Editing a minibinder against a Providencia fimbrial protein

The surface covered by this binder comprised strands from both ends of a Providencia fimbrial protein and the largely hydrophobic side chains around them. The 93-residue minibinder paired its first strand with the target's C-terminal strand and its seventh with the N-terminal one. All structures and binding outcomes here were predicted, not measured.

Target sequence: MRNLSLSIGCASNQNISYYLIGITDTSNSIFANTLSGTNAAKGVGIQLLRNGNVISANQNVQLGRVGTSSVSLGLSARYARTQGQAMAGKMRTVIGLGCFYL

Starting binder: DSKFYILILFDGDFDLDDDSLKFKEDLDDNDKIKILAFESDDEDVIKKVKYDEDLDVFILGNKKISAYGYDSDDDDKEKSIQFNDDGKLLIKN

In silico complex, binder last:
Amino acid sequence: MRNLSLSIGCASNQNISYYLIGITDTSNSIFANTLSGTNAAKGVGIQLLRNGNVISANQNVQLGRVGTSSVSLGLSARYARTQGQAMAGKMRTVIGLGCFYL
Amino acid sequence: DSKFYILILFDGDFDLDDDSLKFKEDLDDNDKIKILAFESDDEDVIKKVKYDEDLDVFILGNKKISAYGYDSDDDDKEKSIQFNDDGKLLIKN
Repeated sequence: MRNLSLSIGCASNQNISYYLIGITDTSNSIFANTLSGTNAAKGVGIQLLRNGNVISANQNVQLGRVGTSSVSLGLSARYARTQGQAMAGKMRTVIGLGCFYL
Repeated sequence: DSKFYILILFDGDFDLDDDSLKFKEDLDDNDKIKILAFESDDEDVIKKVKYDEDLDVFILGNKKISAYGYDSDDDDKEKSIQFNDDGKLLIKN
């Protein structure tokens, strides 16, 4: 599991939440490989975790107040098995965080 | 409704393992992570953003935007996305 050393900060305090955006498997937690063809990895995707807990797509995650001191997103990523036999190959996965203020 | 987006691109090679065909969860040094932050009122903007591997840029419409360089060799450096006093994104090196 790989930790993402990613944080955010704001010039003024804001209550920030986010949700994940992307193409997922049926569990809504494993983001699909966007590559296809014979060289593409199959049966696997990327899963995000916050403080060790899996984050599902469209689930709202509250970061709370974010100000000039950066707040870590606490994100980590791992490969996760989707369906079928996992097959080695090239991976490209895009995960969006839609961030909003309250 | 102020909204901004963070895109995280994972670009690498998945291996089952060395020899046992055991599922390998860990991303290694060959797995690169690129991050882009931007503002938009358009929820569909995520679908419109593309990544050009040859140029190492994100493309939004006709505009090319350089990605933040996050890769496994720099994983001891914290990447920070900052907003200025007006709540707009501040580009960070």

Each mutant was compared with the parent, the best design up to that point. Edits always refer to the binder.

1. K79Y and S80T altered strand 7, where Lys79 paired with the backbone of target Ser5 and Ser7, and Ser80 hydrogen-bonded to target Ser70. Predicted affinity was higher, and this mutant became the parent. Tyr79 kept the pairing, while Thr80 settled against target Ser7. Both new residues suit β-strands, which may have helped.

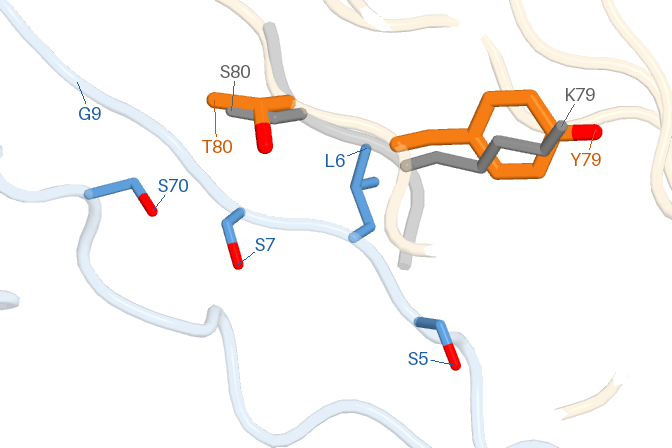
K79Y and S80T near target Ser5, Ser7 and Ser70, with old side chains gray, new ones orange and target residues blue. These views use one predicted model apiece and draw its polar contacts as dashes; the text goes by what most predictions agree on, which may be fewer bonds.

2. E25I replaced a loop glutamate that lay against target Arg78 and paired with target Tyr79; Y51H replaced a strand 3 tyrosine that grazed target Arg92. The modelled interaction got weaker. Ile25 kept the backbone bond but left Arg78, plausibly because an acid suits that positive neighbor better. His51 remained marginal.

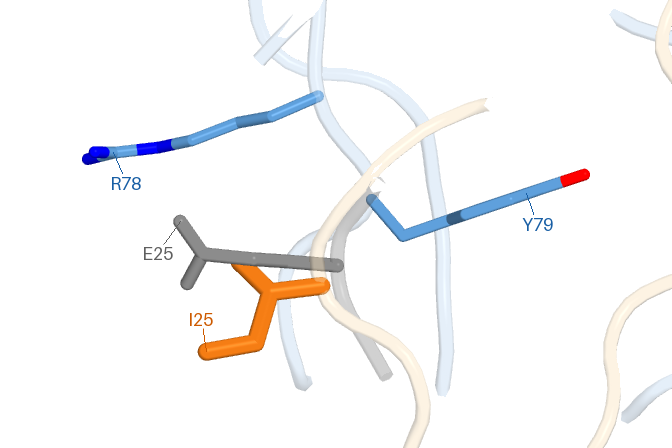
E25I beside target Arg78 and Tyr79.

3. D31A and E78D shortened two loop acids: Asp31 hydrogen-bonded to target Tyr79, and Glu78 touched target Ser5 and bonded to Ser7. The pair was predicted to be harmless, without improving on the parent. Both replacements only skimmed the target, suggesting that the lost bonds were dispensable.

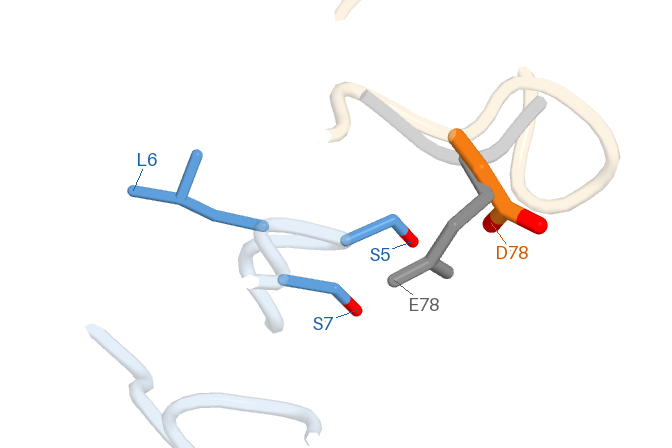
E78D near target Ser5, Leu6 and Ser7.

4. D26S changed a loop residue bonded to the backbone of target Met1, and Q82R a strand 7 residue resting on target Gly9. Predicted affinity was about the same. Ser26 preserved its bond, and Arg82 added one to the backbone of target Thr68, perhaps too exposed to be worth much.

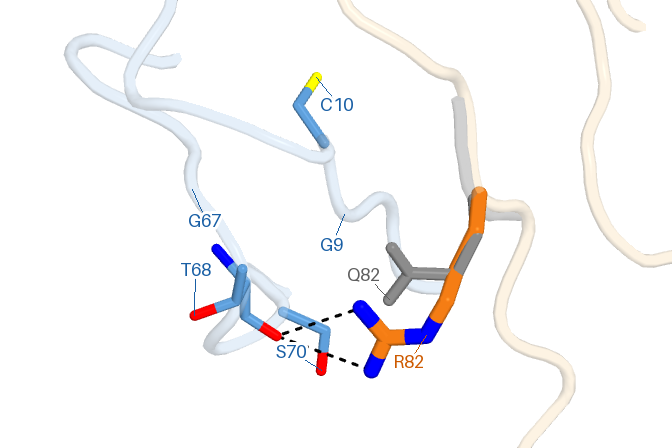
Q82R near target Gly9, Thr68 and Ser70.

5. I6V and F14Q lay in strand 1. Ile6 touched target Cys99, while Phe14 nestled among target Ala41, Val44, Tyr79, Met87, Ala88 and Met91. The modelled interaction hardly changed. Val6 lost Cys99, and Gln14 retained only Ala41 and Val44 from that pocket. Both kept their backbone pairing, which may explain the tolerance.

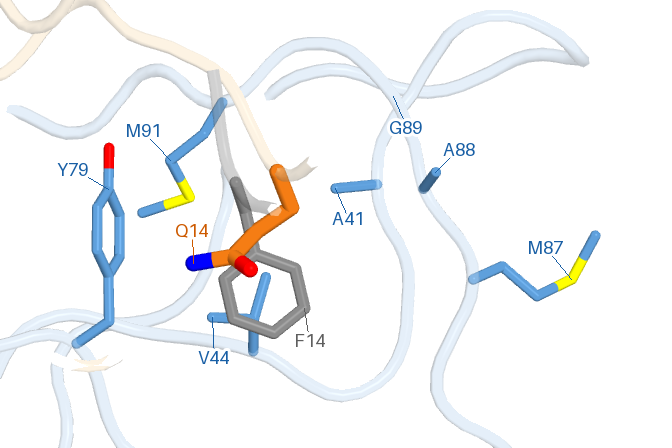
F14Q among target Ala41, Val44, Tyr79 and Met91.

6. Q82Y and F83L edited strand 7, where Gln82 rested on target Gly9, and Phe83 touched target Ile8 and Cys10. Together they were predicted to stabilize the complex greatly, and both were carried forward. Tyr82 spread across target Gly9, Cys10 and Ala11, bonding to the Ala11 backbone. Leu83 contacted target Cys10 and Tyr101, and binder Ser2 gained backbone pairing with Tyr101. Leucine may have fitted better where the target's two end strands met.

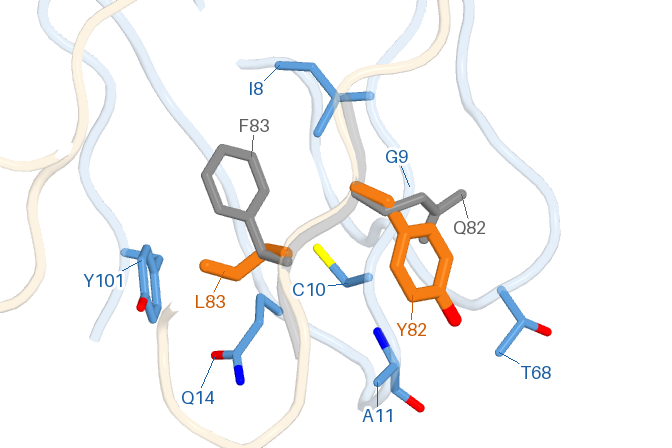
Q82Y and F83L near target Gly9, Cys10, Ala11 and Tyr101.

7. L7F enlarged a strand 1 residue touching target Val94, and E78V replaced the loop acid beside target Ser5. The combination was computed to be unfavorable. Val78 stayed by Ser5 and Phe7 extended to target Gly96, but binder Ile8 lost target Leu97. The ring may have disturbed its neighbor's seating.

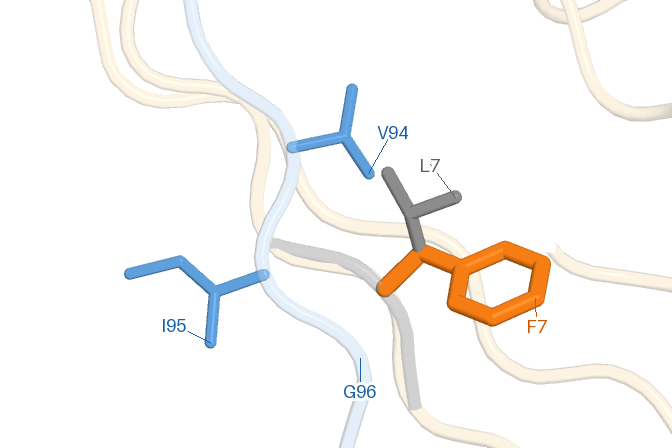
L7F over target Val94, Ile95 and Gly96.

8. L16V and D29W changed peripheral loop residues: Leu16 brushed target Ala86 and Ala88, and Asp29 brushed target Arg2. Predicted affinity stayed level, so the parent was kept. Val16 met target Met87 and Ala88, and Trp29 reached target Arg2, Ile46 and Ala77 through Tyr79. Losses elsewhere, including binder Ser2's backbone pairing, may have offset these gains.

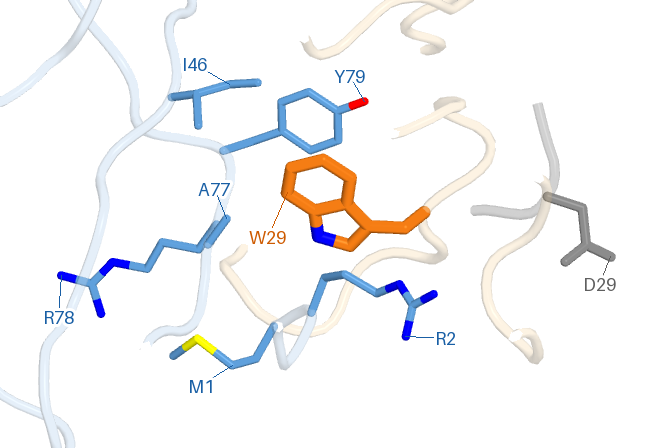
D29W near target Arg2, Ile46 and Tyr79, with the old binder laid onto the new pose.

9. S2R replaced the strand 1 serine paired with target Tyr101, and Y79Q the strand 7 tyrosine paired with target Ser5 and Ser7. This mutant was predicted to destabilize the complex. Both new residues kept those contacts, leaving the cause unclear, although binder Lys3, Leu7 and Phe14 each lost some packing.

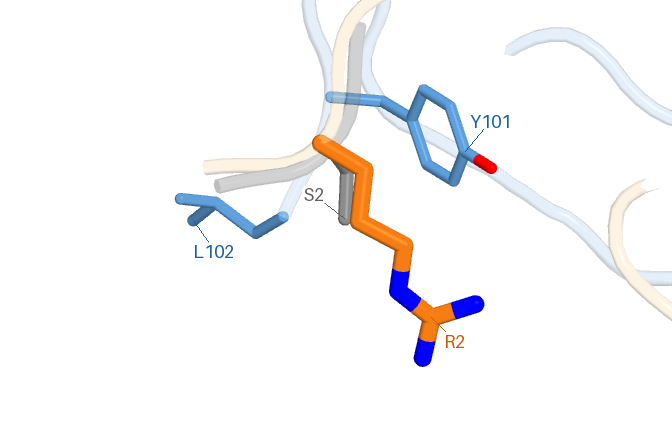
S2R beside target Tyr101 and Leu102.

10. S2A again changed the partner of target Tyr101, while F4L removed a strand 1 ring lying against target Ile8, Cys99 and Tyr101. Predicted affinity was much lower. Ala2 made no lasting contact, and Leu4 held only Cys99. Leucine was probably unable to span both target strands as phenylalanine had, though either edit could have contributed.

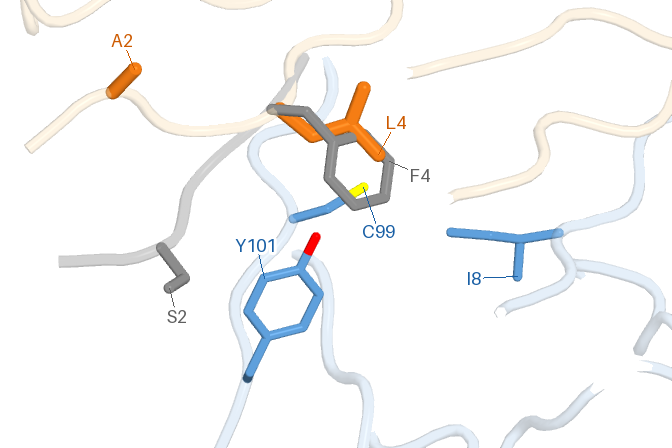
S2A and F4L near target Ile8, Cys99 and Tyr101.

11. E43N shortened a loop residue that hydrogen-bonded to target Tyr19 and touched Ile21; Y51M replaced the tyrosine at the fringe of target Arg92. The edits were predicted to be harmful. Met51 made a backbone bond to Arg92, but Asn43 disengaged, perhaps lacking the reach, and binder Lys3 also lost its bond to Tyr19.

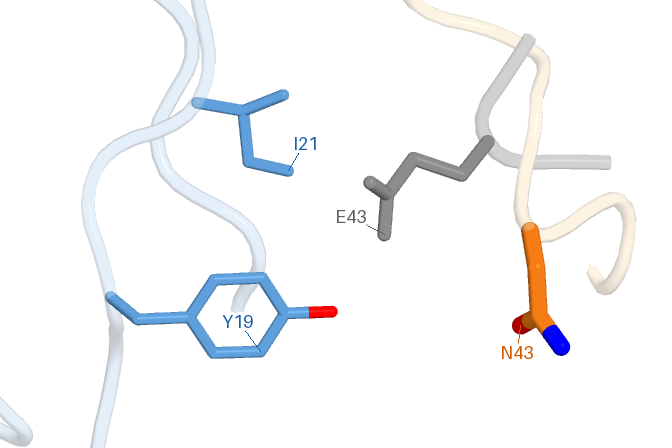
E43N near target Tyr19 and Ile21.

12. F4L was paired with L83E. Phe4 had touched target Ile8, Cys99 and Tyr101, and Leu83 target Cys10 and Tyr101. The modelled interaction got far weaker. Both positions kept their backbone bonds but left Tyr101, as did binder Ser2. A smaller side chain and a charge probably broke up this hydrophobic cluster. Both mutants containing F4L fared very poorly, though it was never tested alone.

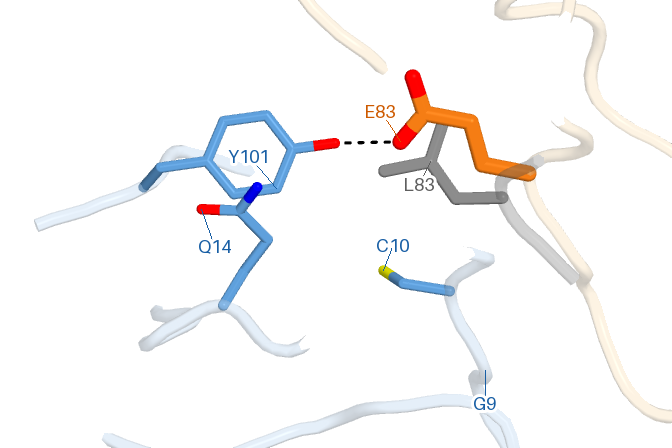
L83E near target Cys10, Gln14 and Tyr101.

13. L7F came with D11E, changing the strand 1 residues that touched target Val94 and formed a salt bridge with target Arg92, respectively. Predicted affinity was lower. Glu11 preserved the bridge, while Phe7 again reached target Gly96 and binder Ile8 again lost target Leu97, this time along with Leu4. The repetition pointed toward the ring as the problem.

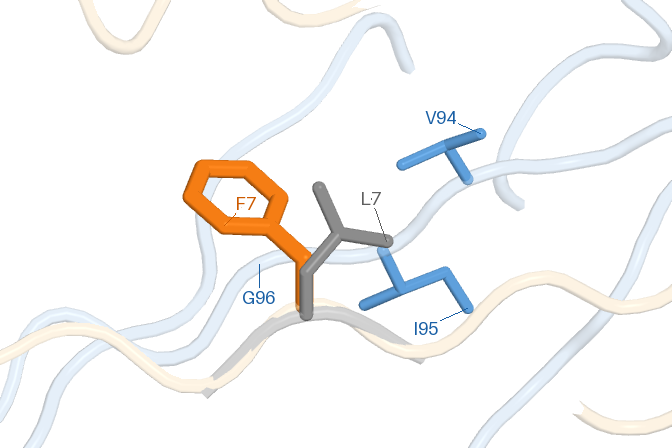
L7F alongside target Val94 and Gly96.

14. K3Q changed a strand 1 lysine that bonded to target Tyr19 and leaned on Phe100; I81T changed a strand 7 isoleucine resting on target Leu6. The pair was computed to be unfavorable. Gln3 kept Tyr19 but lost Phe100, and Thr81 kept only its backbone pairing. Each replacement offered less nonpolar surface, a plausible cause.

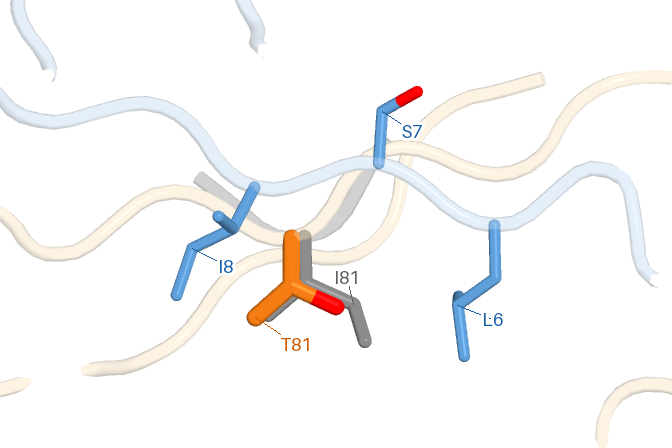
I81T near target Leu6, Ser7 and Ile8.

15. F10W enlarged the strand 1 ring seated among target Ile46, Ala77 and Ile95, and L27A trimmed a loop residue touching target Arg2, Arg78 and Tyr79. The result was computed to be neutral. Trp10 left Ile95 but reached Arg2 and hydrogen-bonded to Tyr79, possibly compensating for Ala27, which retained only Arg2.

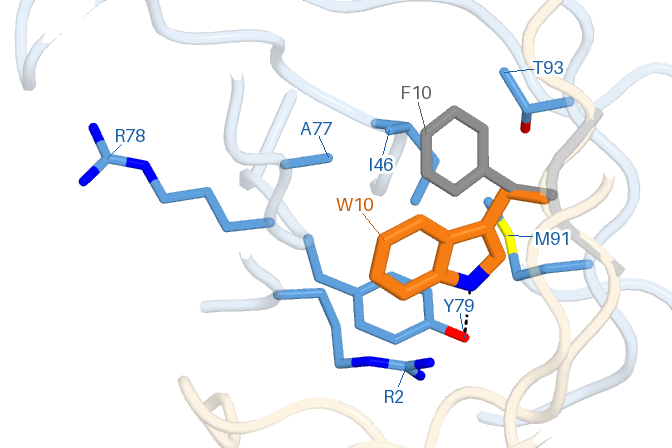
F10W among target Arg2, Ile46, Ala77 and Tyr79.

16. K3R changed the lysine contacting target Tyr19 and Phe100, and D31I the loop aspartate bonded to target Arg2 and Tyr79. These edits were predicted to be helpful and entered the parent. Arg3 kept both partners. Ile31 kept only the backbone bond to Arg2, while binder Asp28 took over bonding to Tyr79. Arginine's broad tip may have suited the aromatic pair, but the edits were not separated.

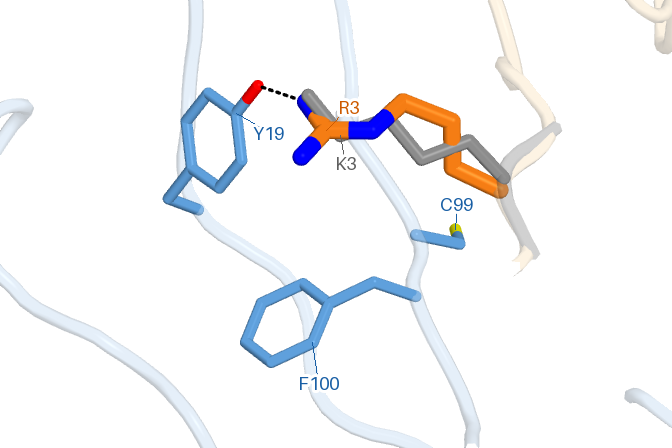
K3R near target Tyr19, Cys99 and Phe100.

17. S2F replaced the serine paired with target Tyr101, and Y82E the tyrosine covering target Gly9 through Ala11. Predicted affinity was essentially unchanged, and the parent stayed. Phe2 moved onto target Tyr19, Ile21 and Gly98 through Phe100, while binder Arg3 shifted to Tyr101. Glu82 scarcely reached Gly9, so gains at one site may have balanced losses at the other.

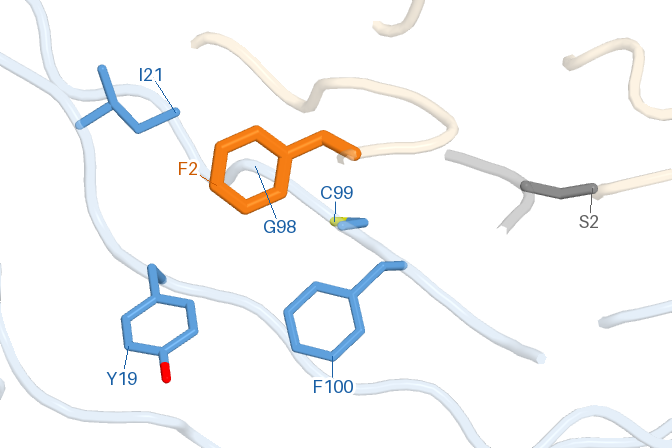
S2F near target Tyr19, Ile21 and Phe100, with the old binder laid onto the new pose.

18. E78D shortened the loop acid touching target Ser5, and L83F restored the original ring where leucine contacted target Cys10 and Tyr101. The modelled interaction got weaker. Asp78 only grazed Ser5, and Phe83 traded both side-chain contacts for target Ile8. Because E78D had been tolerated in mutant 3, the loss of leucine was the likelier cause.

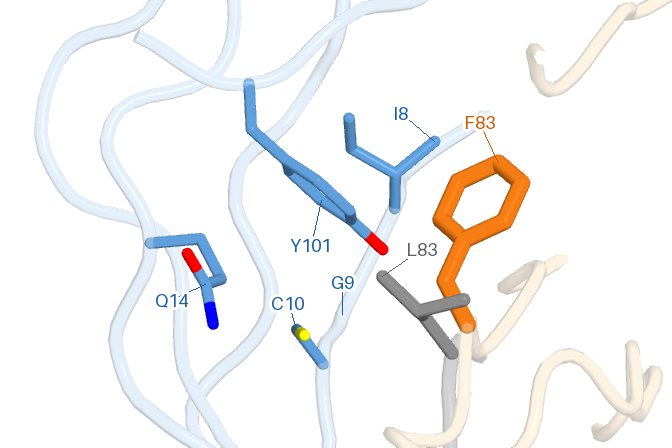
L83F near target Ile8, Cys10 and Tyr101.

The best design was mutant 16, carrying K3R, D31I, K79Y, S80T, Q82Y and F83L. Its interface was modelled with confidence, and its predicted affinity was far higher than that of the start.

Final binder: DSRFYILILFDGDFDLDDDSLKFKEDLDDNIKIKILAFESDDEDVIKKVKYDEDLDVFILGNKKISAYGYDSDDDDKEYTIYLNDDGKLLIKN

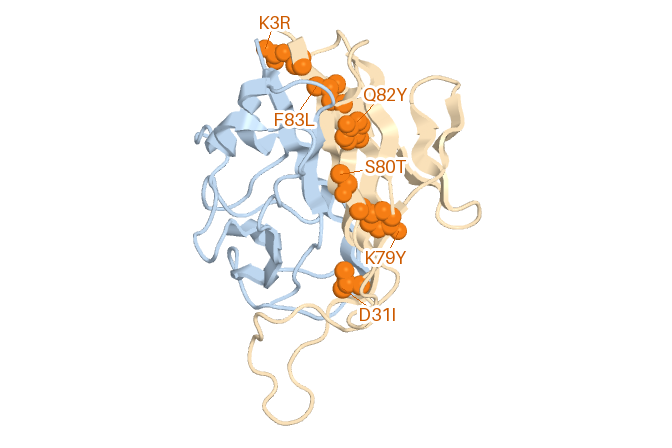
The whole final complex, with the target pale blue, the binder pale orange and side chains that differ from the start as orange spheres.

The predictions favored a binder that paired backbones with both ends of the target, using strand 1 along target Gly89 to Tyr101 and strand 7 along target Ser5 to Ala11. The most sensitive region appeared to be the hydrophobic cluster around target Cys10, Cys99 and Tyr101, best served by phenylalanine at binder position 4 and leucine at 83. Also favored in the binder were a long basic side chain at 3, leucine at 7, isoleucine at 81 and strand-friendly residues at 79 and 80. Acids at 25 and 43 were worth retaining, and binder Asp11 complemented target Arg92.

Binder positions 10, 14, 26, 31 and 82 accepted alternatives, and extra contacts alone did not ensure a predicted gain. The changes to avoid were a smaller residue at 4, a charge or ring at 83, a ring at 7 and a polar residue at 81. Since all edits came in pairs, these single-position preferences remain inferences.